Researcher: The target is a bacterial DUF1801 domain-containing protein.

Target sequence: MASSRATTVEEYLAELPSDRRAAIETVRRVILDNLPSGFEEGMQYGMPTYYVPLSVHPDTYNGQPLMVAALASQKGYMAVYLMTIYARPELRSWFETAYRATGKRFDAGKSCVRFRTLDDLPLELVGEAIAKVDLETFVAVFEESRKAVRAKPAAEGKKAASTGKATAAAAKKAPSTAKKAASKAKA

Starting binder: MEELSKEEIEQIVEVIEEAIEEKPEQDEAFDVLIVLDFLGISIIDVVENSENPDEIRQMLKDFASEDEIELFLSILARLRRRRRRR

Predicted structure:
């Protein structure tokens, strides 16, 4: 378990056993090569994370940058957290179908895929999954999920979590091109 | 939802670390923490506003496994003990 006090990803990697370090470095490179514009890398919860900077989206529930992905070396496995993929049923279905088609061992939690060696992890698919998440869409998905949970945590959590309306609203309301120019001009 | 201070985040991480040290198979607690973070659910708000574990189970059932939920509930119990002592 890497509940590390490291403050940089490099420090985190240096603390890992050599086999875990090599595997996590490989996945890190895949993520960085495919990470859409605007996301940054850092450390949250004692693990490498990929996130929306607070300068872009400061309204988070915990004062920490909104995380879109993460890497962890746990005691019995390594994990890649893919937040938008697992929050959206159509993307989760696509990812799981593609993963299983590789013939590799598929071991998933609700927000992550677990692997014990790189042989279990389809690196090209992970890169593809990372590339599907643009910053504006991810923020919109987060805001819709947050809104749905607050409205009716017991009853609505069951169906709002299917995210059909939140996903559609996020996609249609994603501030497409206007945000690139206008928001920079004036806050 | 209330913004968590850095101190509160550190307390949550420490409680998770203590749980894992006692029972290493409980490292799935980070999965739950990360899901809550994505959903914008404050763990502090859950602790303060829900006295019914069944309500928490219903809230999380579409987002986490039963084992992850039960681990999360054990972590909440530790957080409640810490908060009562303060």
């Amino acid at each position: 378990m890497a509940s590390s006090r490291a403050t940089t990803v490099e420090e985190y990697l240096a603390e890992l056993p050599s086999d875990r370090r090599a595997a996590i470095e490989t996945v890190r490179r895949v993520i960085l090569d495919n990470l859409p514009s605007g996301f940054e890398e850092g450390m949250q919860y004692g693990m490498p994370t990929y996130y929306v900077p607070l300068s872009v989206h400061p309204d988070t529930y915990n004062g920490q940058p909104l995380m879109v992905a993460a890497l962890a070396s746990q005691k019995g496995y390594m994990a890649v957290y893919l937040m938008t993929i697992y929050a959206r049923p159509e993307l989760r279905s696509w990812f799981e179908t593609a993963y299983r088609a590789t013939g590799k061992r598929f071991d998933a939690g609700k927000s992550c895929v677990r692997f014990r060696t790189l042989d279990d992890l389809p690196l090209e698919l992970v890169g593809e999954a990372i590339a599907k998440v643009d910053l504006e869409t991810f923020v919109a998905v987060f805001e819709e999920s947050r809104k749905a949970v607050r409205a009716k945590p017991a009853a609505e959590g069951k169906k709002a979590a299917s995210t059909g309306k939140a996903t559609a609203a996020a996609a249609k309301k994603a501030p497409s091109t206007a945000k690139k120019a206008a928001s920079k001009a004036k806050a | 939802m209330e913004e968590l201070s850095k101190e509160e985040i550190e307390q949550i991480v420490e409680v998770i670390e203590e749980a894992i040290e006692e029972k290493p198979e409980q490292d799935e607690a980070f999965d739950v923490l990360i899901v809550l973070d994505f959903l914008g659910i404050s763990i502090i708000d859950v602790v303060e506003n829900s006295e019914n574990p069944d309500e928490i189970r219903q809230m999380l059932k579409d987002f986490a496994s039963e084992d992850e939920i039960e681990l999360f509930l054990s972590i909440l119990a530790r957080l409640r003990r810490r908060r009562r002592r303060r």

Modeller: All structures and effects here come from prediction rather than measurement, so real binding may differ.

Researcher: The first mutant changes the binder's L to E at position 36, in helix 2, and S to G at loop position 42. The start has no reliable pose, so neither has known contacts. Is predicted binding increased, decreased or unchanged?

Modeller: Decreased. The mutant has no dependable pose either, so contacts cannot explain the drop. The start remains our reference, the best design so far.

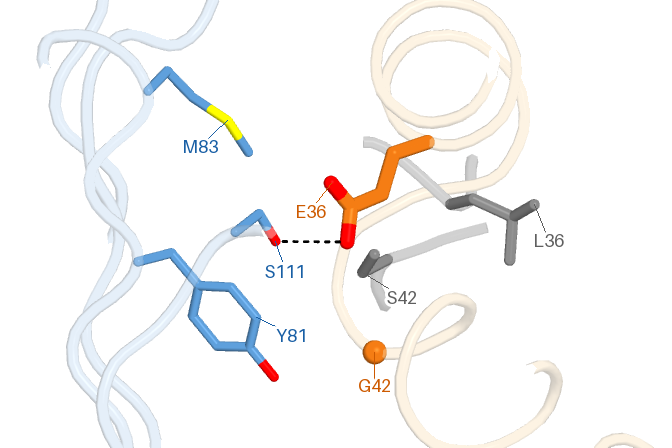
Positions 36 (L to E) and 42 (S to G) near target Y81, M83 and S111, with the old binder laid onto the new pose, old side chains gray, new ones orange and target residues blue. Dashes in these pictures mark polar contacts in a single prediction; the description keeps to bonds found in a majority of the models.

Researcher: Next come M to S at position 1, D to P at 27 and F to Y at 63, all in loops, plus I to N at 34 in helix 2. None has established contacts. Is this mutant predicted to outperform the reference?

Modeller: No, it underperforms in the prediction. Its placement stays uncertain, and no single replacement can be blamed.

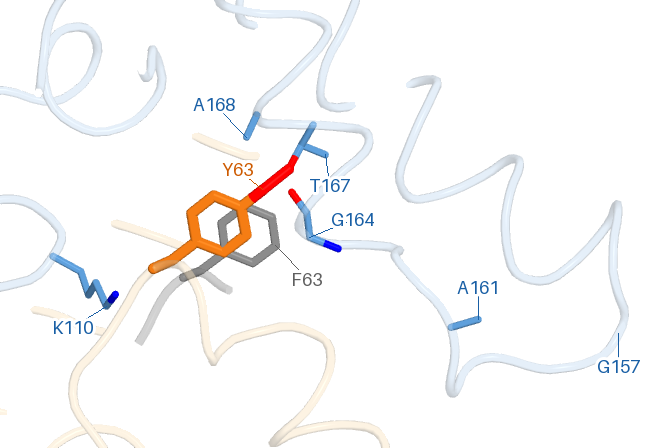
F to Y at position 63, with target K110, T167 and A168.

Researcher: Consider F to R at position 63 alone, again with no known contacts. Does it raise, lower or preserve predicted binding?

Modeller: It lowers it. An aromatic ring gives way to a positive charge, but without a trustworthy pose the cause is unclear.

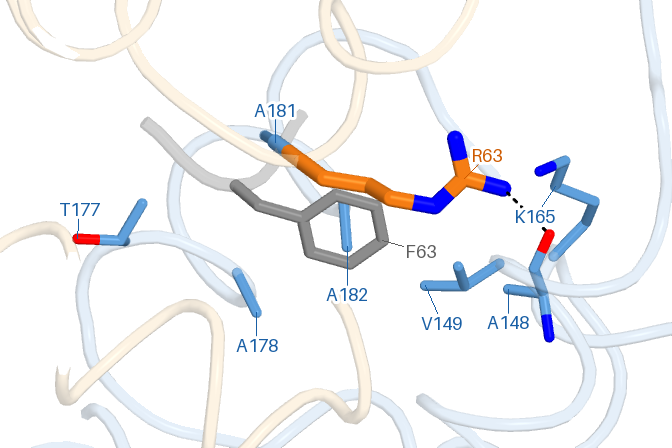
F to R at position 63 near target A148, V149 and K165, with the old binder laid onto the new pose.

Researcher: Two helix 2 residues, still without defined partners, change together: I to F at position 34 and L to Q at 39. How would you classify the effect?

Modeller: Predicted binding is increased, and this becomes the reference. A credible pose appears, with binder F34 against target Y45, M47, M67, Y81 and M83, and binder Q39 hydrogen bonding to target S145. That patch of tyrosines and methionines plausibly suits a broad aromatic ring, though this mutant cannot separate the two replacements.

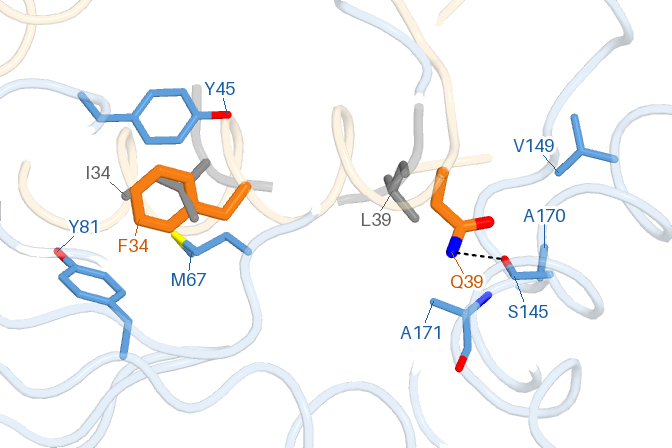
I to F at position 34 and L to Q at 39, with target Y45, M67, Y81 and S145.

Researcher: Now take F to N at position 34, in that patch, with D to P at 27 and F to Y at 63. Binder D27 hydrogen bonds to target Y77 and forms a salt bridge with R114, while binder F63 has no stable partner. Does this beat the reference?

Modeller: No, it is predicted to do far worse, and the pose becomes unreliable. Small, polar asparagine probably cannot cover the hydrophobic patch, but the other replacements may contribute.

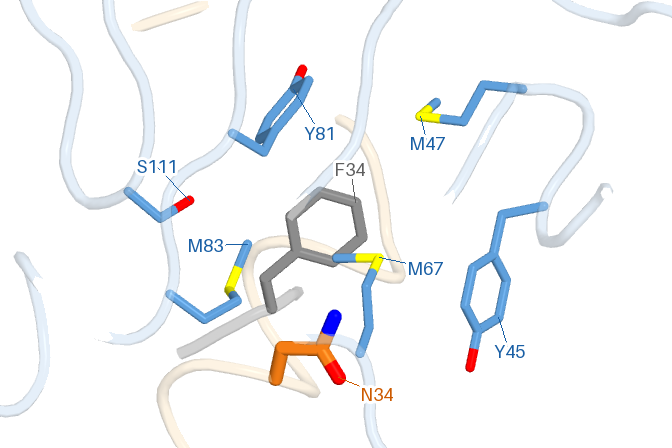
F to N at position 34, with target Y45, M47, M67, Y81 and M83.

Researcher: Consider E to R at position 10 and E to N at 17, in helix 1, with K to D at 23 and E to N at 28, in a loop. Binder E17 grazes target A2, binder E28 grazes target R114, and the others lack steady contacts. What happens to predicted binding?

Modeller: It rises, and all four are kept. Binder N17 rests against target A2 and S3, while binder N28 still brushes target R114 and binder D23 remains unpartnered. Binder R10 sits near target R5, an unfavorable pairing of like charges. The new packing may help, but the contacts explain little.

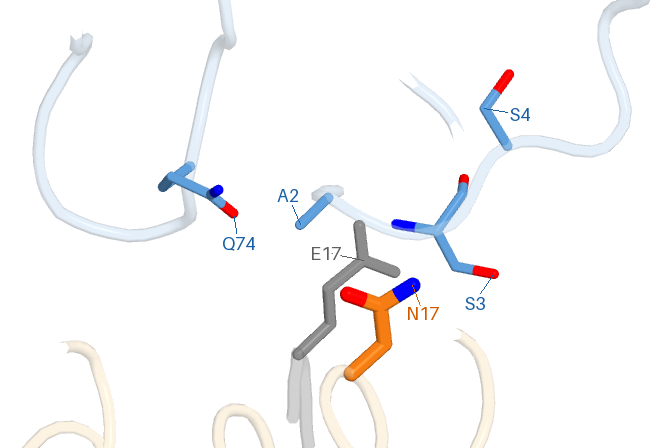
E to N at position 17, with target A2, S3, S4 and Q74.

Researcher: Next are D to L at position 27, F to T at 34 and I to L at loop position 41. Binder D27 makes a backbone hydrogen bond with target Y77, binder F34 covers its patch, and binder I41 skims target Y61. Is binding increased, decreased or unchanged?

Modeller: Greatly decreased in the model, with no dependable pose. Both mutants that remove F34 lose the pose, suggesting that it anchors the interface, although both also change position 27.

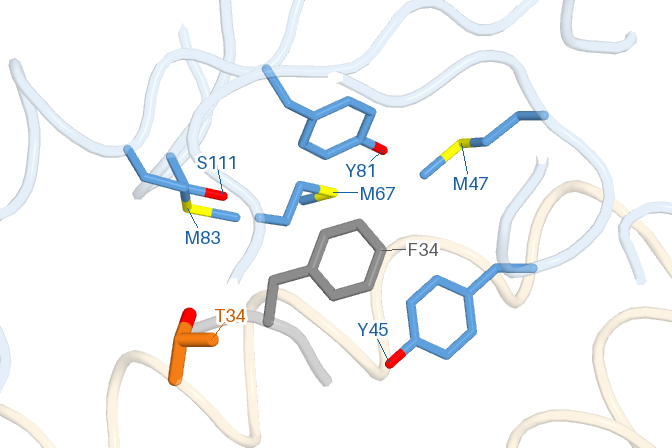
F to T at position 34, with target Y45, M47, M67, Y81 and M83.

Researcher: What about V to I at position 35, in helix 2, and A to F at loop position 64? Binder V35 lies against target K110, which binder A64 only grazes. Is this predicted to outperform the reference?

Modeller: Yes, and both are carried forward. Binder I35 reaches target Y86 and S111 as well as K110, and binder F64 leans on that lysine too. Elsewhere, binder I20 meets target Q74 and binder I41 meets target V149. The larger side chains probably fill space better, though their shares are unresolved here.

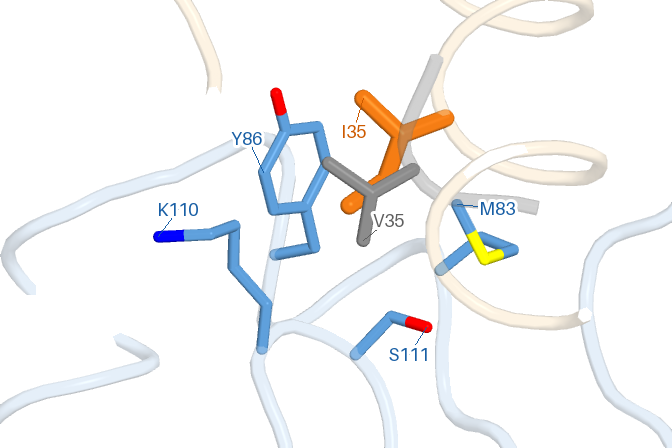
V to I at position 35, with target M83, Y86, K110 and S111.

Researcher: Consider E to G at loop position 2, where the glutamate just brushes target G63. Does it raise, lower or preserve binding?

Modeller: It is predicted to lower it. The glycine skims target N62 and G63, and the pose shifts. Binder S42 gains target Y61, but binder I9, I20 and D31 lose packing against target N62, Q74 and K110, respectively. Glycine's flexibility may unsettle this end of the binder.

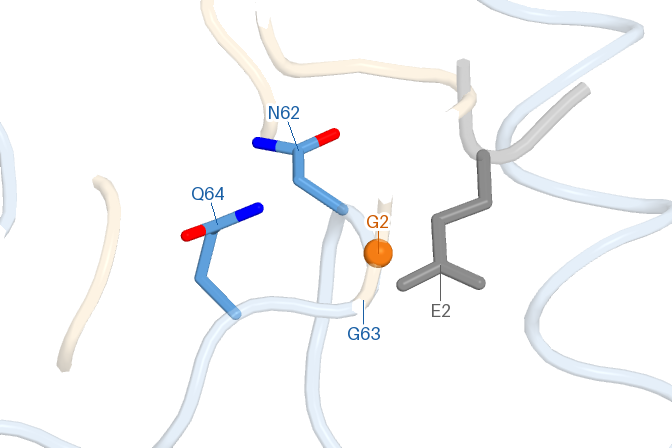
E to G at position 2 near target N62, G63 and Q64, with the old binder laid onto the new pose.

Researcher: Take L to Y at loop position 4 and F to Y at 63. Binder L4 has no regular contact, and binder F63 lightly touches target Y86, K110, V149 and K152. How do you classify the effect?

Modeller: Essentially unchanged in the prediction, so the reference stays. Binder Y4 packs against target N62, their backbones hydrogen bonding, and binder Y63 meets target V149. The shifted pose adds hydrogen bonds from binder N17 and D37 but loses packing from binder I9, I20 and F64, so gains and losses may cancel.

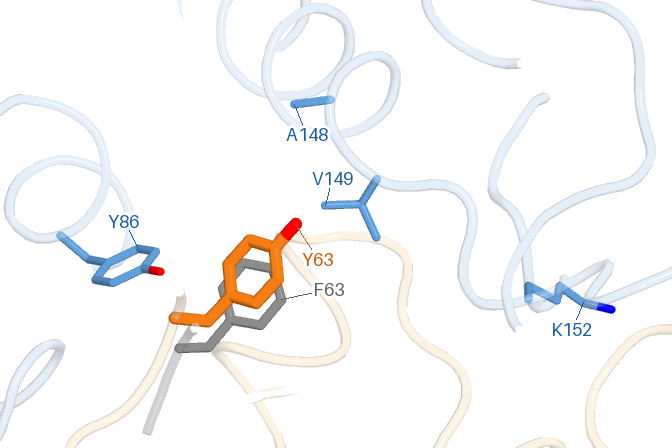
F to Y at position 63, with target Y86, A148, V149 and K152.

Researcher: Does M to F at position 59, in helix 4, outperform the reference? The methionine makes only glancing contact with target A154.

Modeller: No, it is expected to underperform. The ring merely grazes target A160, and as the pose moves, binder S42 gains target Y61 while binder I20 loses target Q74. The added bulk seems to find nothing to fill.

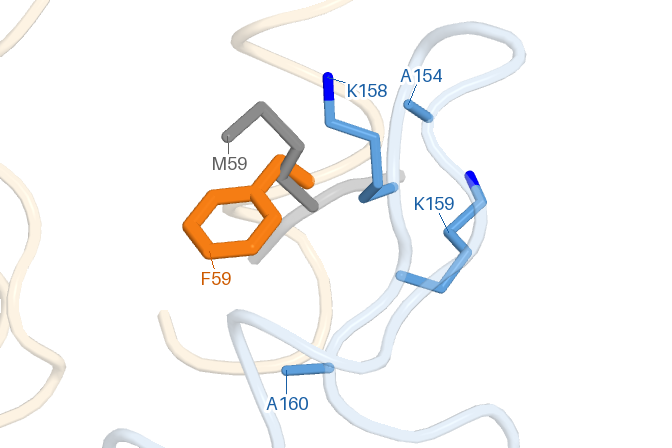
M to F at position 59, with target A154, K158, K159 and A160.

Researcher: Consider Q to L at position 39, restoring the starting residue. The glutamine hydrogen bonds to target Y86 and S145 and packs against V149. Which way does predicted binding go?

Modeller: Up, making this the reference. Leucine only brushes target Y86, S145, R146 and V149. The pose shifts, trading some packing for a backbone hydrogen bond between binder L4 and target N62 and a salt bridge between binder E21 and target K75. Local contacts do not explain the gain, but Q39 is dispensable, which points to F34 as the source of the earlier improvement.

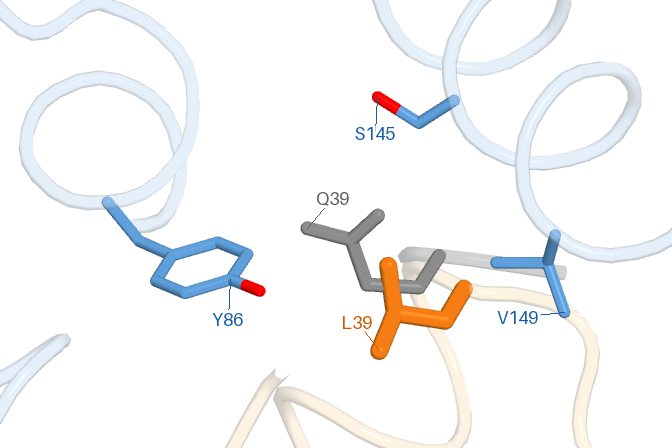
Q to L at position 39, with target Y86, S145 and V149.

Researcher: Next is I to V at position 35, where isoleucine contacts target Y86, K110 and S111. Is predicted binding increased, decreased or unchanged?

Modeller: Decreased. Valine keeps target Y86 and K110 but loses S111. The shifted pose adds contacts with target K110, yet breaks the hydrogen bond between binder N28 and target R114. This isolates position 35, where isoleucine's extra carbon apparently improves the fit.

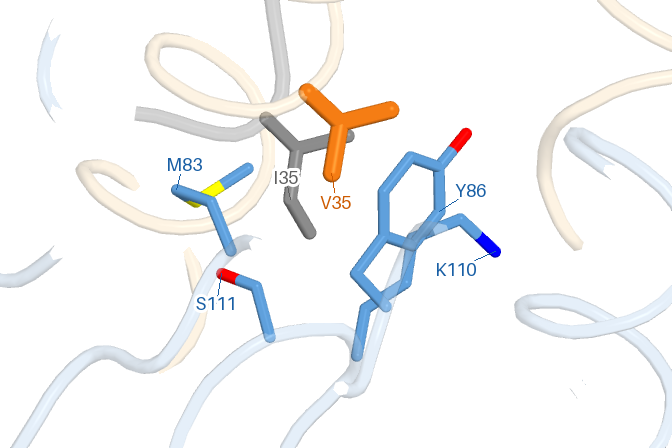
I to V at position 35, with target M83, Y86, K110 and S111.

Researcher: Now come E to D at position 14 in helix 1, D to P at 27 and S to T at loop position 65. Binder E14 forms a salt bridge with target R5. Binder D27 bonds to target Y77 and R114 but lies near the like-charged D107, and binder S65 grazes target K110. Does this outperform the reference?

Modeller: Yes, in the prediction, and all three stay. Binder D14 hydrogen bonds to target S3, while binder P27 and T65 only brush target R114 and K110, respectively. The pose shifts, and binder N28 swaps its hydrogen bond with target R114 for bonds to Y77 and Y81. Proline may help position N28 while removing a repulsion, though its effect is not isolated. Its tolerance here further implicates the loss of F34 in the earlier collapses.

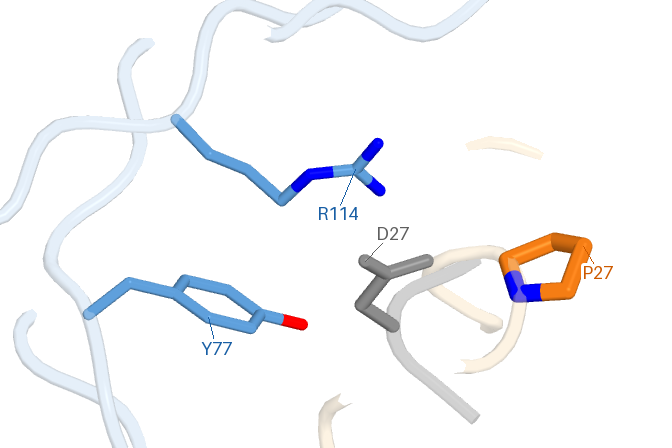
D to P at position 27, with target Y77 and R114.

Researcher: Consider E to K at position 55, in helix 4, which has no lasting target contact. Does it raise, lower or preserve predicted binding?

Modeller: It roughly preserves it, and is not adopted. Lysine just reaches target G157, and a shift in pose trades some contacts for others. The position is probably too peripheral for its charge to matter much.

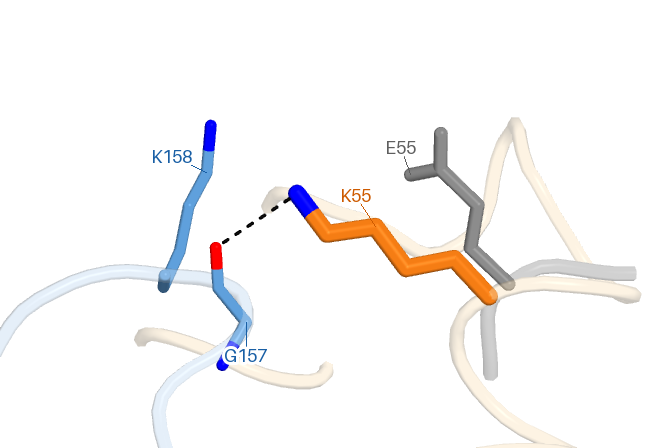
E to K at position 55, with target G157 and K158.

Researcher: Take E to D at position 21, in helix 1, and F to M at 30, in helix 2. Binder E21 skims target M1 and K75, and binder F30 sits against target M47 and Y81. How is the effect classified?

Modeller: Predicted binding is decreased. Binder D21 hydrogen bonds to the backbone of target M1, and binder M30 keeps the ring's partners. Binder P27 gains contacts, but binder N28 loses its hydrogen bonds to target Y77 and Y81. The rigid ring may support that arrangement better, though either replacement could be responsible.

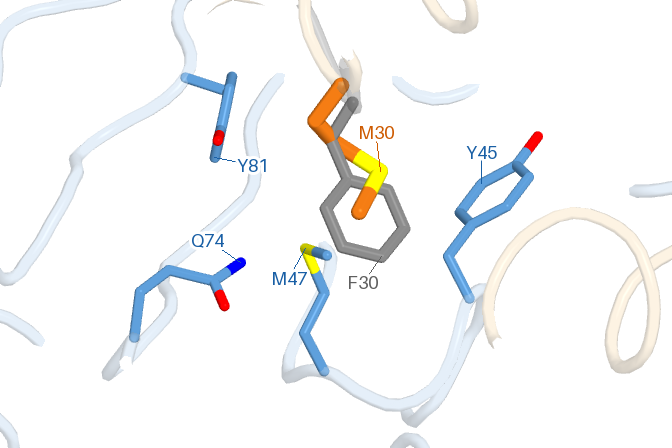
F to M at position 30, with target Y45, M47, Q74 and Y81.

Researcher: Next are E to P at loop position 3 and I to D at 20, in helix 1. Binder E3 packs against target N62 and G63, and binder I20 against target Q74 and K75. Is this better than the reference?

Modeller: No, predicted performance is on par, so the reference stands. Binder P3 loosens those contacts, while binder D20 hydrogen bonds to target Y77 in a shifted pose. The polar contact may offset the lost packing.

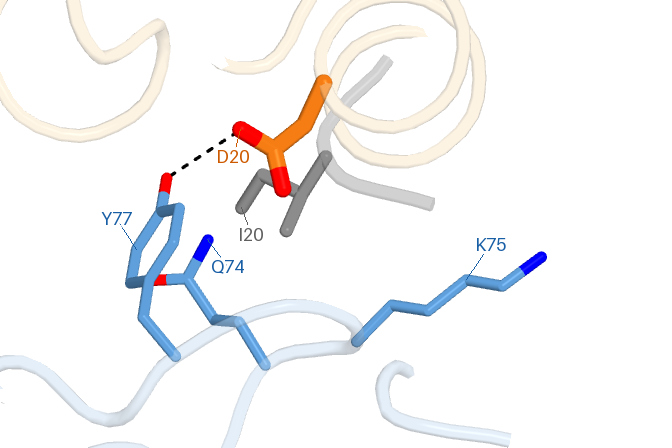
I to D at position 20, with target Q74, K75 and Y77.

Researcher: Consider L to K at position 39 and S to A at 42. Binder L39 now packs against target V149 and T167, and binder S42 against target Y61. Is predicted binding raised, lowered or preserved?

Modeller: Lowered. Binder K39 contacts target Y86 and V149 and hydrogen bonds to S145, while binder A42 keeps target Y61. The pose moves, and binder D37 trades its hydrogen bond with target Y61 for one with N62. As with glutamine, bonding to target S145 brings no evident advantage, though the alanine may share the blame.

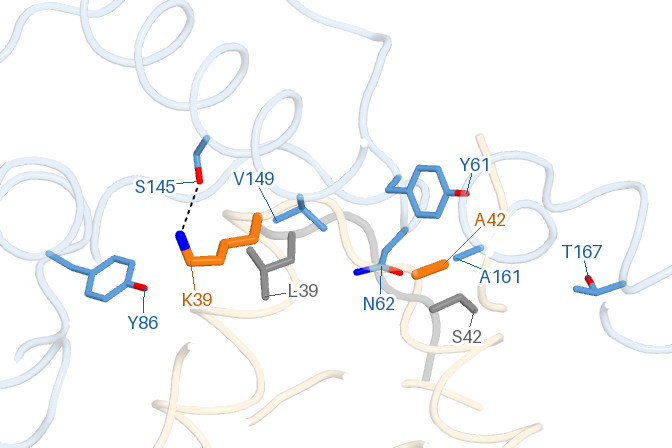
L to K at position 39 and S to A at 42, with target Y61, Y86, S145 and V149.

Researcher: Which design is best overall, and what does this target want?

Modeller: The best is the mutant that introduced D14, P27 and T65, which also carries R10, N17, D23, N28, F34, I35 and F64. It is predicted to bind far better than the start, with a confidently modelled interface.

Final binder: MEELSKEEIRQIVDVINEAIEEDPEQPNAFDVLFILDFLGISIIDVVENSENPDEIRQMLKDFFTEDEIELFLSILARLRRRRRRR

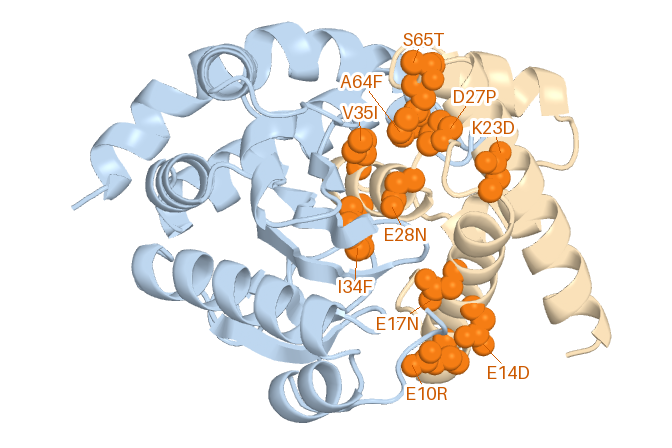
The final complex, with the target pale blue, the binder pale orange and side chains that differ from the start as orange spheres.

Modeller: The predictions favor a hydrophobic face on binder helix 2. Position 34 wants a large aromatic residue against target Y45, M47, M67, Y81 and M83, flanked by binder F30. Isoleucine beats valine at 35, and leucine beats glutamine at 39. Binder F38, never varied, covers a further patch including target Y86, F138, V141 and F142.

Polar side chains border that face: binder N28 bonds to target Q74, Y77 and Y81, binder D31 to target K110 and S111, and binder D37 to target Y45 and Y61. Binder E68 adds a salt bridge with target K110. The predictions argue against small or polar residues at 34, polar ones at 39, glycine at 2 and phenylalanine at 59, and against assuming that an extra hydrogen bond makes a better design.